Mutating an antibody Fv against the Bro-N domain of HI_1418

The target was the Bro-N domain of HI_1418, an uncharacterized protein from Haemophilus influenzae. Its site consisted of helices and a connecting loop, with hydrophobic side chains bordered by glutamates.

Target sequence: KNQIQFSTFNFKDLPVRVILDPKGEFWFCGTDVCHILGYTNSRKALQDHCKQGGVTKRYTPTKSADQEMTFINEPNLYRLIIKSRKPEAEPFEAWVFEEVLPQIRKTG

Starting Fv: VH: EVQLVESGAEVKKPGSSVKVSCKASGYTFTNSVIHWVRQAPGQGLEWMGGIIPLYGIGYYAQKFQGRVTITADESTSTAYMELSSLRSEDTAVYYCARSRIGDRFKLGVWGQGTTVTVSS VL: QSALTQPASVSGSLGQSVTISCTGTSSDVGRLRYVSWYQQHPGKAPNLMIYETKRQSGVSNRFSGSKSGNTASLTISGLQAEDEADYYCSSLGSKGDVVFGGGTKLTVL

A model of the two together, with the target as the first chain:
Amino acid sequence: KNQIQFSTFNFKDLPVRVILDPKGEFWFCGTDVCHILGYTNSRKALQDHCKQGGVTKRYTPTKSADQEMTFINEPNLYRLIIKSRKPEAEPFEAWVFEEVLPQIRKTG
Amino acid sequence: EVQLVESGAEVKKPGSSVKVSCKASGYTFTNSVIHWVRQAPGQGLEWMGGIIPLYGIGYYAQKFQGRVTITADESTSTAYMELSSLRSEDTAVYYCARSRIGDRFKLGVWGQGTTVTVSS
Amino acid sequence: QSALTQPASVSGSLGQSVTISCTGTSSDVGRLRYVSWYQQHPGKAPNLMIYETKRQSGVSNRFSGSKSGNTASLTISGLQAEDEADYYCSSLGSKGDVVFGGGTKLTVL
Repeated sequence: KNQIQFSTFNFKDLPVRVILDPKGEFWFCGTDVCHILGYTNSRKALQDHCKQGGVTKRYTPTKSADQEMTFINEPNLYRLIIKSRKPEAEPFEAWVFEEVLPQIRKTG
Repeated sequence: EVQLVESGAEVKKPGSSVKVSCKASGYTFTNSVIHWVRQAPGQGLEWMGGIIPLYGIGYYAQKFQGRVTITADESTSTAYMELSSLRSEDTAVYYCARSRIGDRFKLGVWGQGTTVTVSS
Repeated sequence: QSALTQPASVSGSLGQSVTISCTGTSSDVGRLRYVSWYQQHPGKAPNLMIYETKRQSGVSNRFSGSKSGNTASLTISGLQAEDEADYYCSSLGSKGDVVFGGGTKLTVL
């Protein structure tokens, strides 16, 4: 458990990149979450709603090369969920906590 | 089995504050969302807000924004609701209720209620 | 802004069926998301009976929930004296809040 576990899940065909770090904490790709939750300016949404202690940057795989992407912890994910006005926010919340996180914990 | 036990009845003067506690037992507090719902005499249920103790995130009904603060202490498995600038209209029974993270609108467990009376 | 609308009271005779309606508006709760039904006896805390259309564990199959359009319904069949209580619906509001209906007093005749 000294390695980062990277996974990609799909919510209604939209990707959500998730990291389980060596301390057992979950991190979610900020832009993926913002896209699902209807935040058109993800940088501003993360700045406005997240606490910086729960924001980190990591290089992640893309089609062409690794890119530096912003990841947020579980508390920051919830802060975005609660502020979202999209009807998908609550189904997304349920999906993350009932399907995604349990699935990662079983394979860890 | 899951139980929520609230603090005892309170009598308060207008303009003061009240803080009601809600102690949880029989389950993992960290997977909970704790809600606060009040009921004035002869009236219906009114949701005030809630807290996700694991994350320390409170959120509030617009009517109560600025007057209510909801907090939690994971080490004692206790949630708190503090209502400030009390008026006679705040006389009510204050309930805490529990749901699960990921399913936070299913208020399946309720405390016994705390009567708060605001009178001169 | 509109809330959930319930009749103030309904009544039925022992052994009969009653239906309690809960109607939302299109402005806040018109889609009726995460509709729940609570039973409350005098002096007691509310008790969750139905979440969405599913009965909670331990709740009699005489209680059923349904939804059509912006109206949800709680139906209680085979009325018994202990069914006499106040009944509240709730729904998810547009701002992520929980919205309760005004409550319906059920009288068993």

All structures and mutation effects described here were computed, not measured. Binder residues carry the label VH or VL and are numbered sequentially along each chain; unlabelled residues are the target's.

Initially, VH Ile52, Tyr55, Ile57 and Tyr59 in CDR-H2 covered the surface around target Tyr78. In CDR-H3, VH Ile101 lay against Tyr78 and Phe97, and VH Arg104 paired with Glu93. VH Phe105, VL Tyr34 and VL Leu92 surrounded Glu90. Each mutant was built on the template, the best design so far, and only predicted improvements were carried forward.

Mutant 1. With VL G96S, the complex was predicted to be about as tight as the template's. The serine in CDR-L3 touched Ile82 and hydrogen-bonded to its backbone, where glycine had made no lasting contact. VH Tyr55 lost Phe97, perhaps offsetting this.

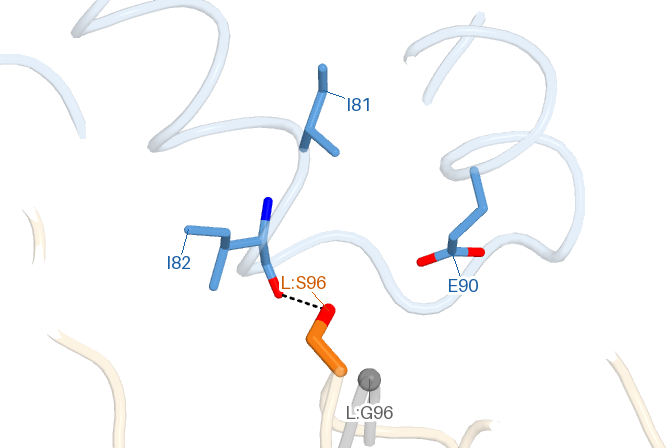
VL G96S near Ile82 and Glu90, with the old residue gray, the new orange and the target's blue. These views use one predicted model apiece and draw its polar contacts as dashes; the description keeps to bonds found in a majority of the models.

Mutant 2. Following VH G102T, VH F105R and VL L92K, predicted binding stayed about level. Both new cations formed salt bridges with Glu90, where there had been only packing, and the threonine merely grazed the target. Meanwhile, VH Ile101 lost its contact with Phe97.

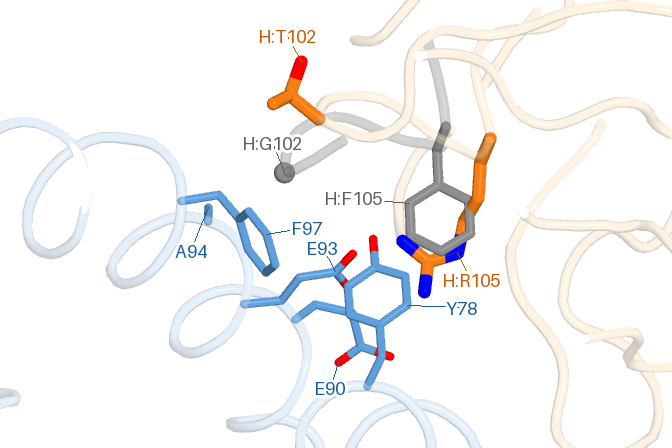
VH G102T and F105R with Glu90, Glu93 and Phe97.

Mutant 3. Once VH Y55V, I101Y and F105W were combined with VL Y34Q, the Fv was predicted to bind far more loosely. The replaced residues had touched Tyr78, Phe97 and Glu90, among others. No reliable pose emerged, and the damage could not be assigned to one mutation.

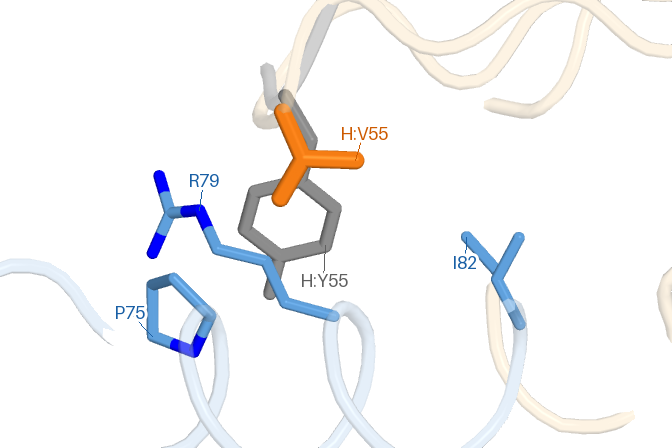
VH Y55V near Pro75, Arg79 and Ile82, with the old binder overlaid on the new pose.

Mutant 4. VH I101Y alone gave a far weaker predicted complex. Isoleucine had rested against Tyr78 and Phe97. The larger ring may have fitted poorly in these surroundings, but the pose was too uncertain to tell.

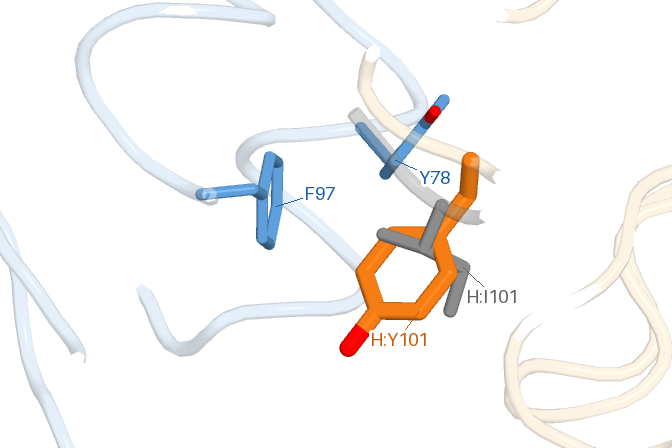
VH I101Y with Tyr78 and Phe97.

Mutant 5. After VH I57D, the target was expected to be bound less well. Aspartate formed salt bridges with Lys51 and Arg79 but gave up isoleucine's packing against Pro75, Tyr78 and Arg79, and the Fv shifted. Nonpolar coverage seemed worth more here than charge pairs, which must compete with water.

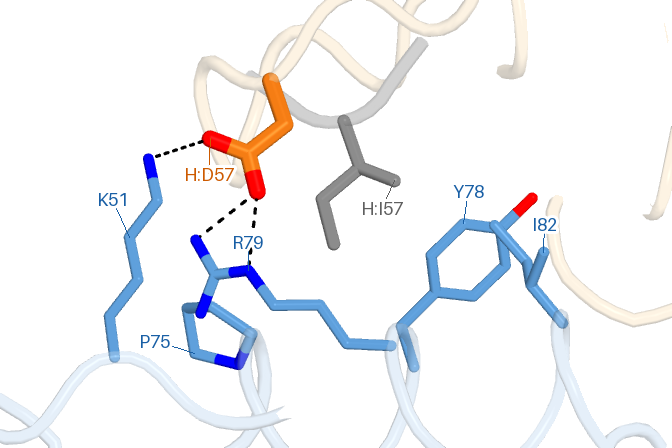
VH I57D with Lys51, Pro75, Tyr78 and Arg79.

Mutant 6. Carrying VH I52L, D103S and F105Y, the Fv was predicted to bind much as before. Leucine kept the Tyr78 contact, and serine replaced a like-charge approach to Glu98 with a hydrogen bond. The tyrosine, however, let go of Glu90.

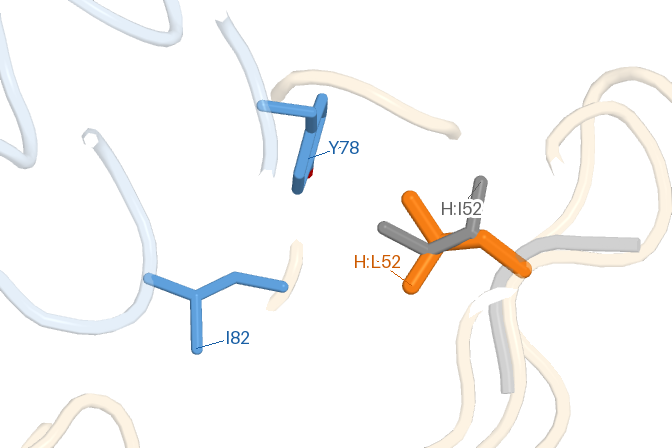
VH I52L with Tyr78 and Ile82.

Mutant 7. VH I101Y and G102T with VL R33E and L92K gave a modelled complex about as tight as the template's. Tyrosine retained Tyr78 and Phe97, threonine hydrogen-bonded to Glu98, and lysine paired with Glu90, although the new glutamate sat near that same acid. Together, the accompanying mutations apparently compensated for a tyrosine that had been harmful alone.

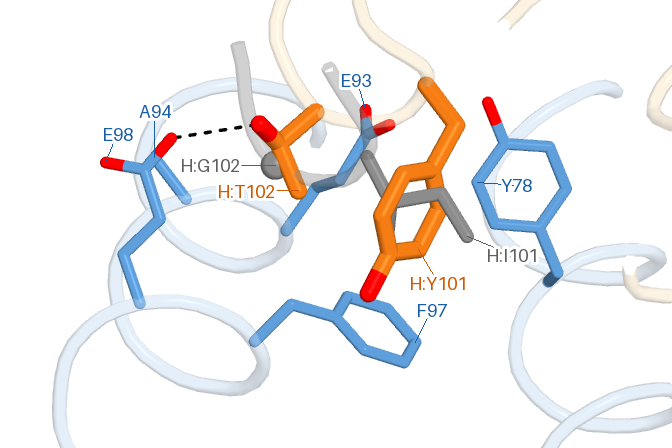
VH G102T and I101Y with Tyr78, Phe97 and Glu98.

Mutant 8. Following VH N31R with VL G93L and G96S, predicted binding improved slightly, and this became the template. None of the old residues had steadily touched the target, and now only the serine did, hydrogen-bonding to Glu90 and the Ile82 backbone. Since it had been neutral alone, the gain belonged to the combination.

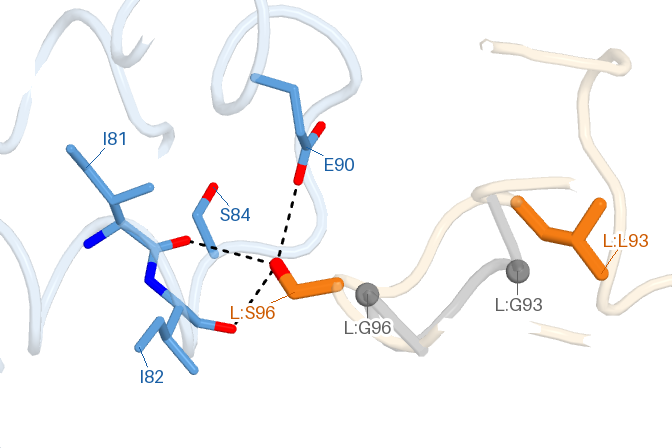
VL G96S and G93L with Ile82, Ser84 and Glu90.

Mutant 9. With VH R104H, the modelled Fv probably bound more loosely. Histidine still touched Tyr78, but a backbone hydrogen bond replaced arginine's salt bridge to Glu93, and the pose moved. A shorter, mostly neutral side chain seemed a poorer partner for that acid.

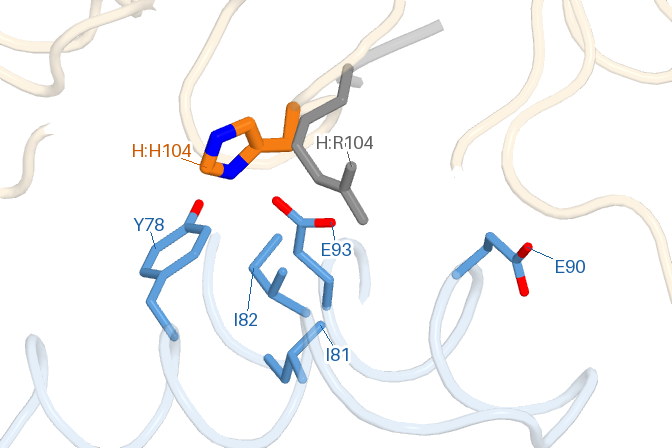
VH R104H with Tyr78, Ile82 and Glu93.

Mutant 10. The VH F105R complex roughly matched the template in predicted affinity. Arginine traded packing against Glu90 for salt bridges with Glu90 and Glu93. CDR-H2 lost contacts with Pro75 and Ile82, possibly cancelling the benefit.

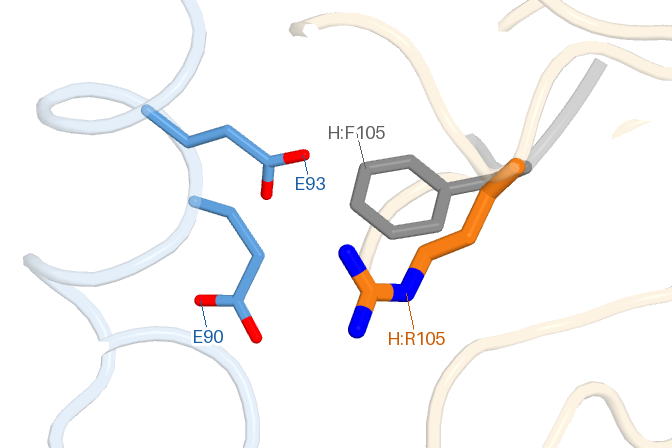
VH F105R with Glu90 and Glu93.

Mutant 11. After VH Y55K with VL R33F, L92N and K95W, predicted binding was far worse. The mutations removed a tyrosine spanning Glu74, Pro75, Tyr78 and Phe97, and an arginine paired with Glu90. Either loss could have mattered, but the new contacts could not be placed reliably.

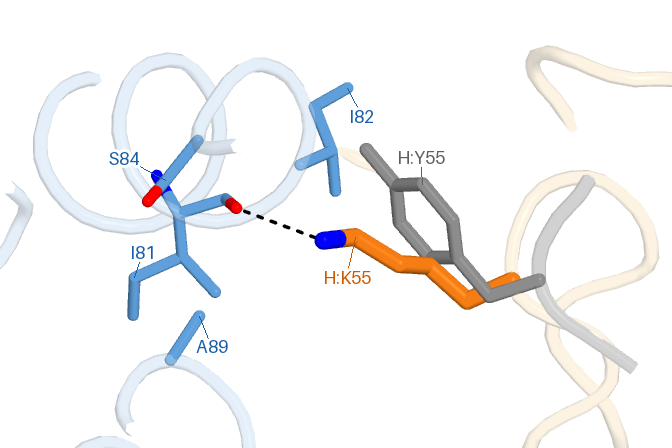
VH Y55K near Ile81, Ile82 and Ser84, with the old binder overlaid on the new pose.

Mutant 12. Given VH G102T and F105K with VL R33Y and L92K, the Fv was expected to bind more loosely. Both lysines paired with Glu90, while the tyrosine exchanged arginine's salt bridge there for contact with Pro87. Threonine only brushed Phe97, which VH Ile101 no longer held. Adding cations around Glu90 was evidently not enough.

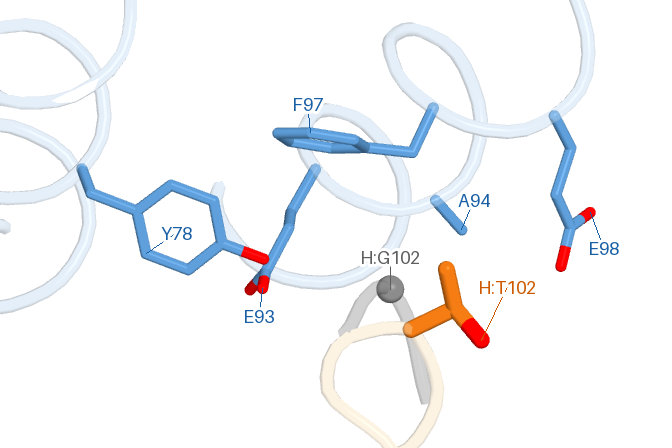
VH G102T with Tyr78, Phe97 and Glu98.

Mutant 13. VL Y34R gave a tighter predicted complex and became the template. Tyrosine had simply leaned against Glu90; arginine kept that packing and added a salt bridge and a backbone hydrogen bond. This isolated gain suggested that the CDR-L1 position was well placed for a positive charge.

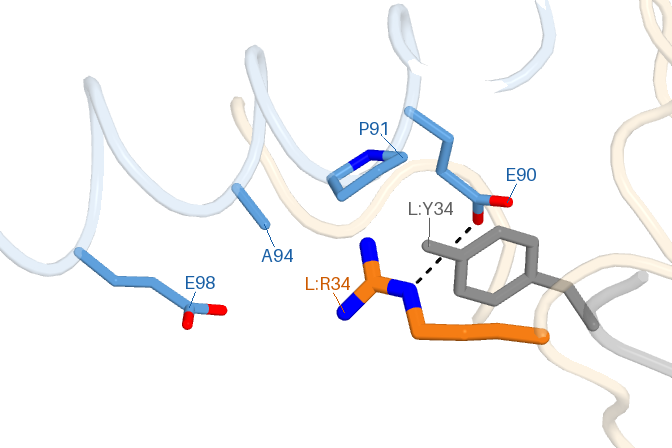
VL Y34R with Glu90 and Pro91.

Mutant 14. Following VH L54I and I101Y with VL K95L, predicted binding fell sharply. VH position 54 stayed out of contact, tyrosine kept Tyr78 and Phe97, and leucine touched Ala89 where lysine had lain against Arg85. VH Tyr59 lost Ile82 and VH Asp103 moved from one glutamate toward another, but the contacts did not explain so large a drop.

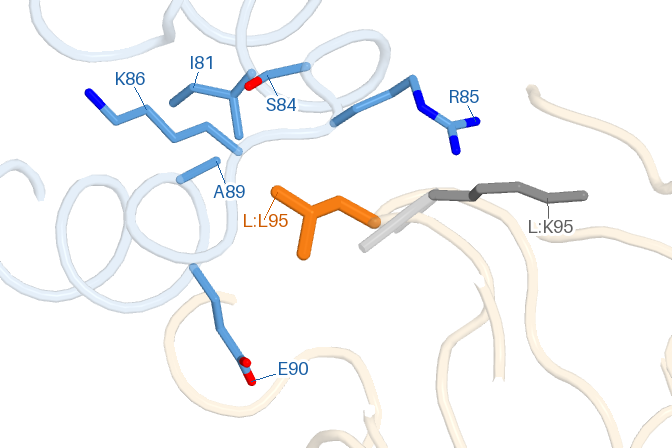
VL K95L with Arg85 and Ala89.

Mutant 15. With VL R31M, the Fv was expected to bind as before. Methionine reached Pro87, whereas arginine had had no regular partner. This extra contact with the target's loop apparently added little.

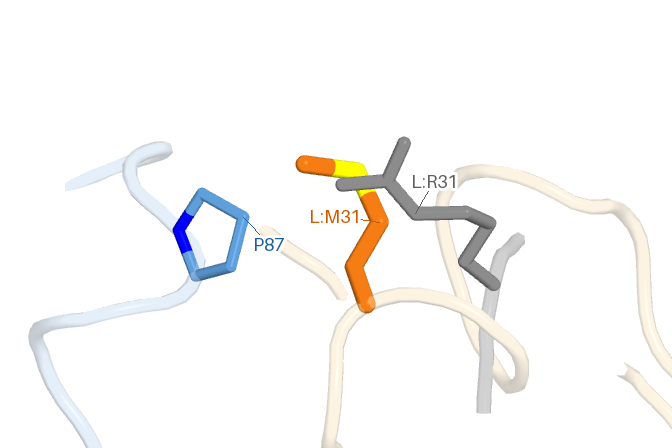
VL R31M near Pro87, with the old binder overlaid on the new pose.

Mutant 16. The VH R104G complex was predicted to be weaker than the template's. Arginine's packing and hydrogen bond with Tyr78 vanished along with its Glu93 salt bridge, leaving a backbone hydrogen bond to Glu93. As with histidine, the Fv shifted, suggesting that arginine anchored it.

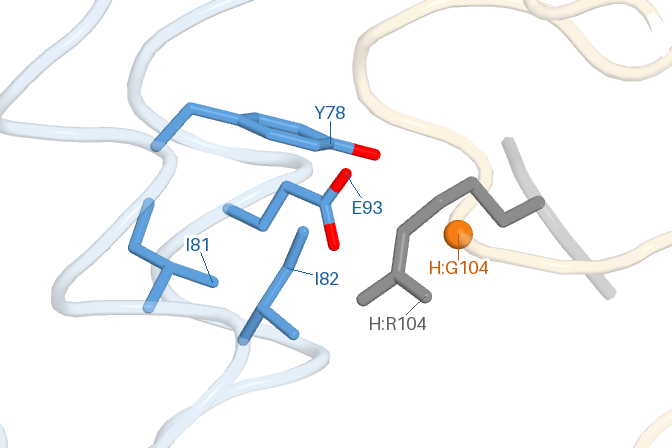
VH R104G with Tyr78 and Glu93.

Mutant 17. After VH I52L alone, the target was predicted to be bound about equally well. Both isomers lay against Tyr78, so nonpolar bulk seemed to matter more than branching.

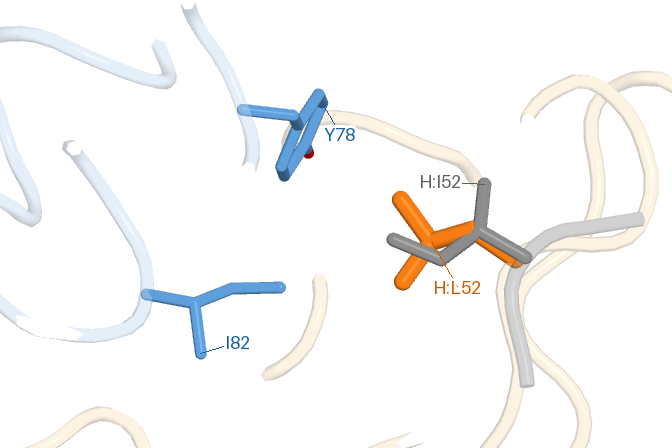
VH I52L beside Tyr78 and Ile82.

Mutant 18. Once VH S99T, I101Y, D103E and K106R were introduced, the Fv was predicted to bind more tightly, and all were kept. Tyrosine added Glu93 to isoleucine's contacts with Tyr78 and Phe97. Glutamate avoided aspartate's close approach to Glu98, which now paired with VH Arg31. VH positions 99 and 106 remained without steady contacts. The altered loop may have accommodated the tyrosine, but no single mutation could be credited.

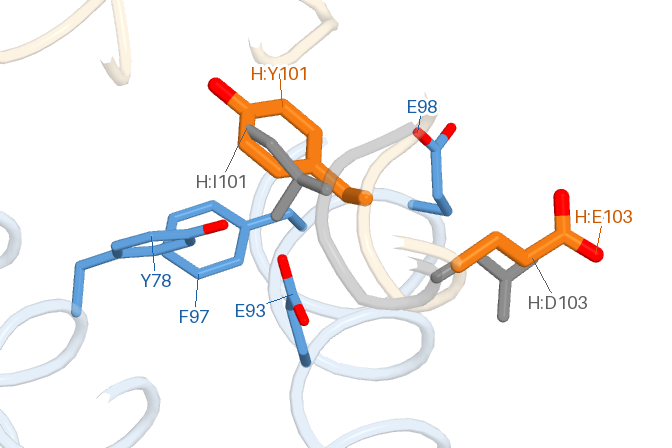
VH I101Y and D103E with Tyr78, Glu93, Phe97 and Glu98, with the old binder overlaid on the new pose.

Mutant 18 was the best design, with a confidently modelled interface and far better predicted binding than the start. It carried VH N31R, S99T, I101Y, D103E and K106R, and VL Y34R, G93L and G96S.

Final Fv: VH: EVQLVESGAEVKKPGSSVKVSCKASGYTFTRSVIHWVRQAPGQGLEWMGGIIPLYGIGYYAQKFQGRVTITADESTSTAYMELSSLRSEDTAVYYCARTRYGERFRLGVWGQGTTVTVSS VL: QSALTQPASVSGSLGQSVTISCTGTSSDVGRLRRVSWYQQHPGKAPNLMIYETKRQSGVSNRFSGSKSGNTASLTISGLQAEDEADYYCSSLLSKSDVVFGGGTKLTVL

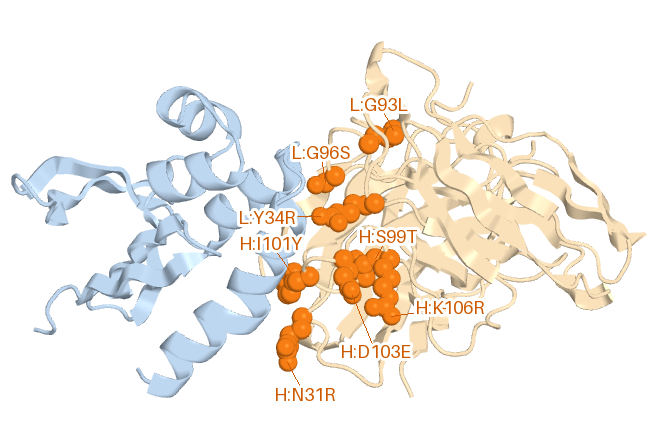
The final complex, with the target pale blue, the binder pale orange and side chains changed from the start as orange spheres.

Overall, the predictions favored nonpolar coverage of Pro75, Tyr78, Ile82 and Phe97, with arginines facing the surrounding glutamates. Coverage came from isoleucine at VH 57, either isoleucine or leucine at VH 52, and tyrosines at VH 55, 59 and 101. The best-supported charges were VH Arg104 against Glu93 and VL Arg34 against Glu90. VL Arg33 and VH Arg31 supplied further salt bridges, and VL Ser96 offered a small polar partner to the Ile82 backbone.

The predictions disfavored aspartate at VH 57 and shorter, uncharged residues at VH 104. Both combinations that removed VH Tyr55 fared badly, although neither isolated it. Extra cations at VH 105 or VL 92 brought no gain, even when they formed salt bridges. Tyrosine at VH 101 depended on its company: it was strongly disfavored alone, and formed part of a predicted improvement only alongside other changes in CDR-H3.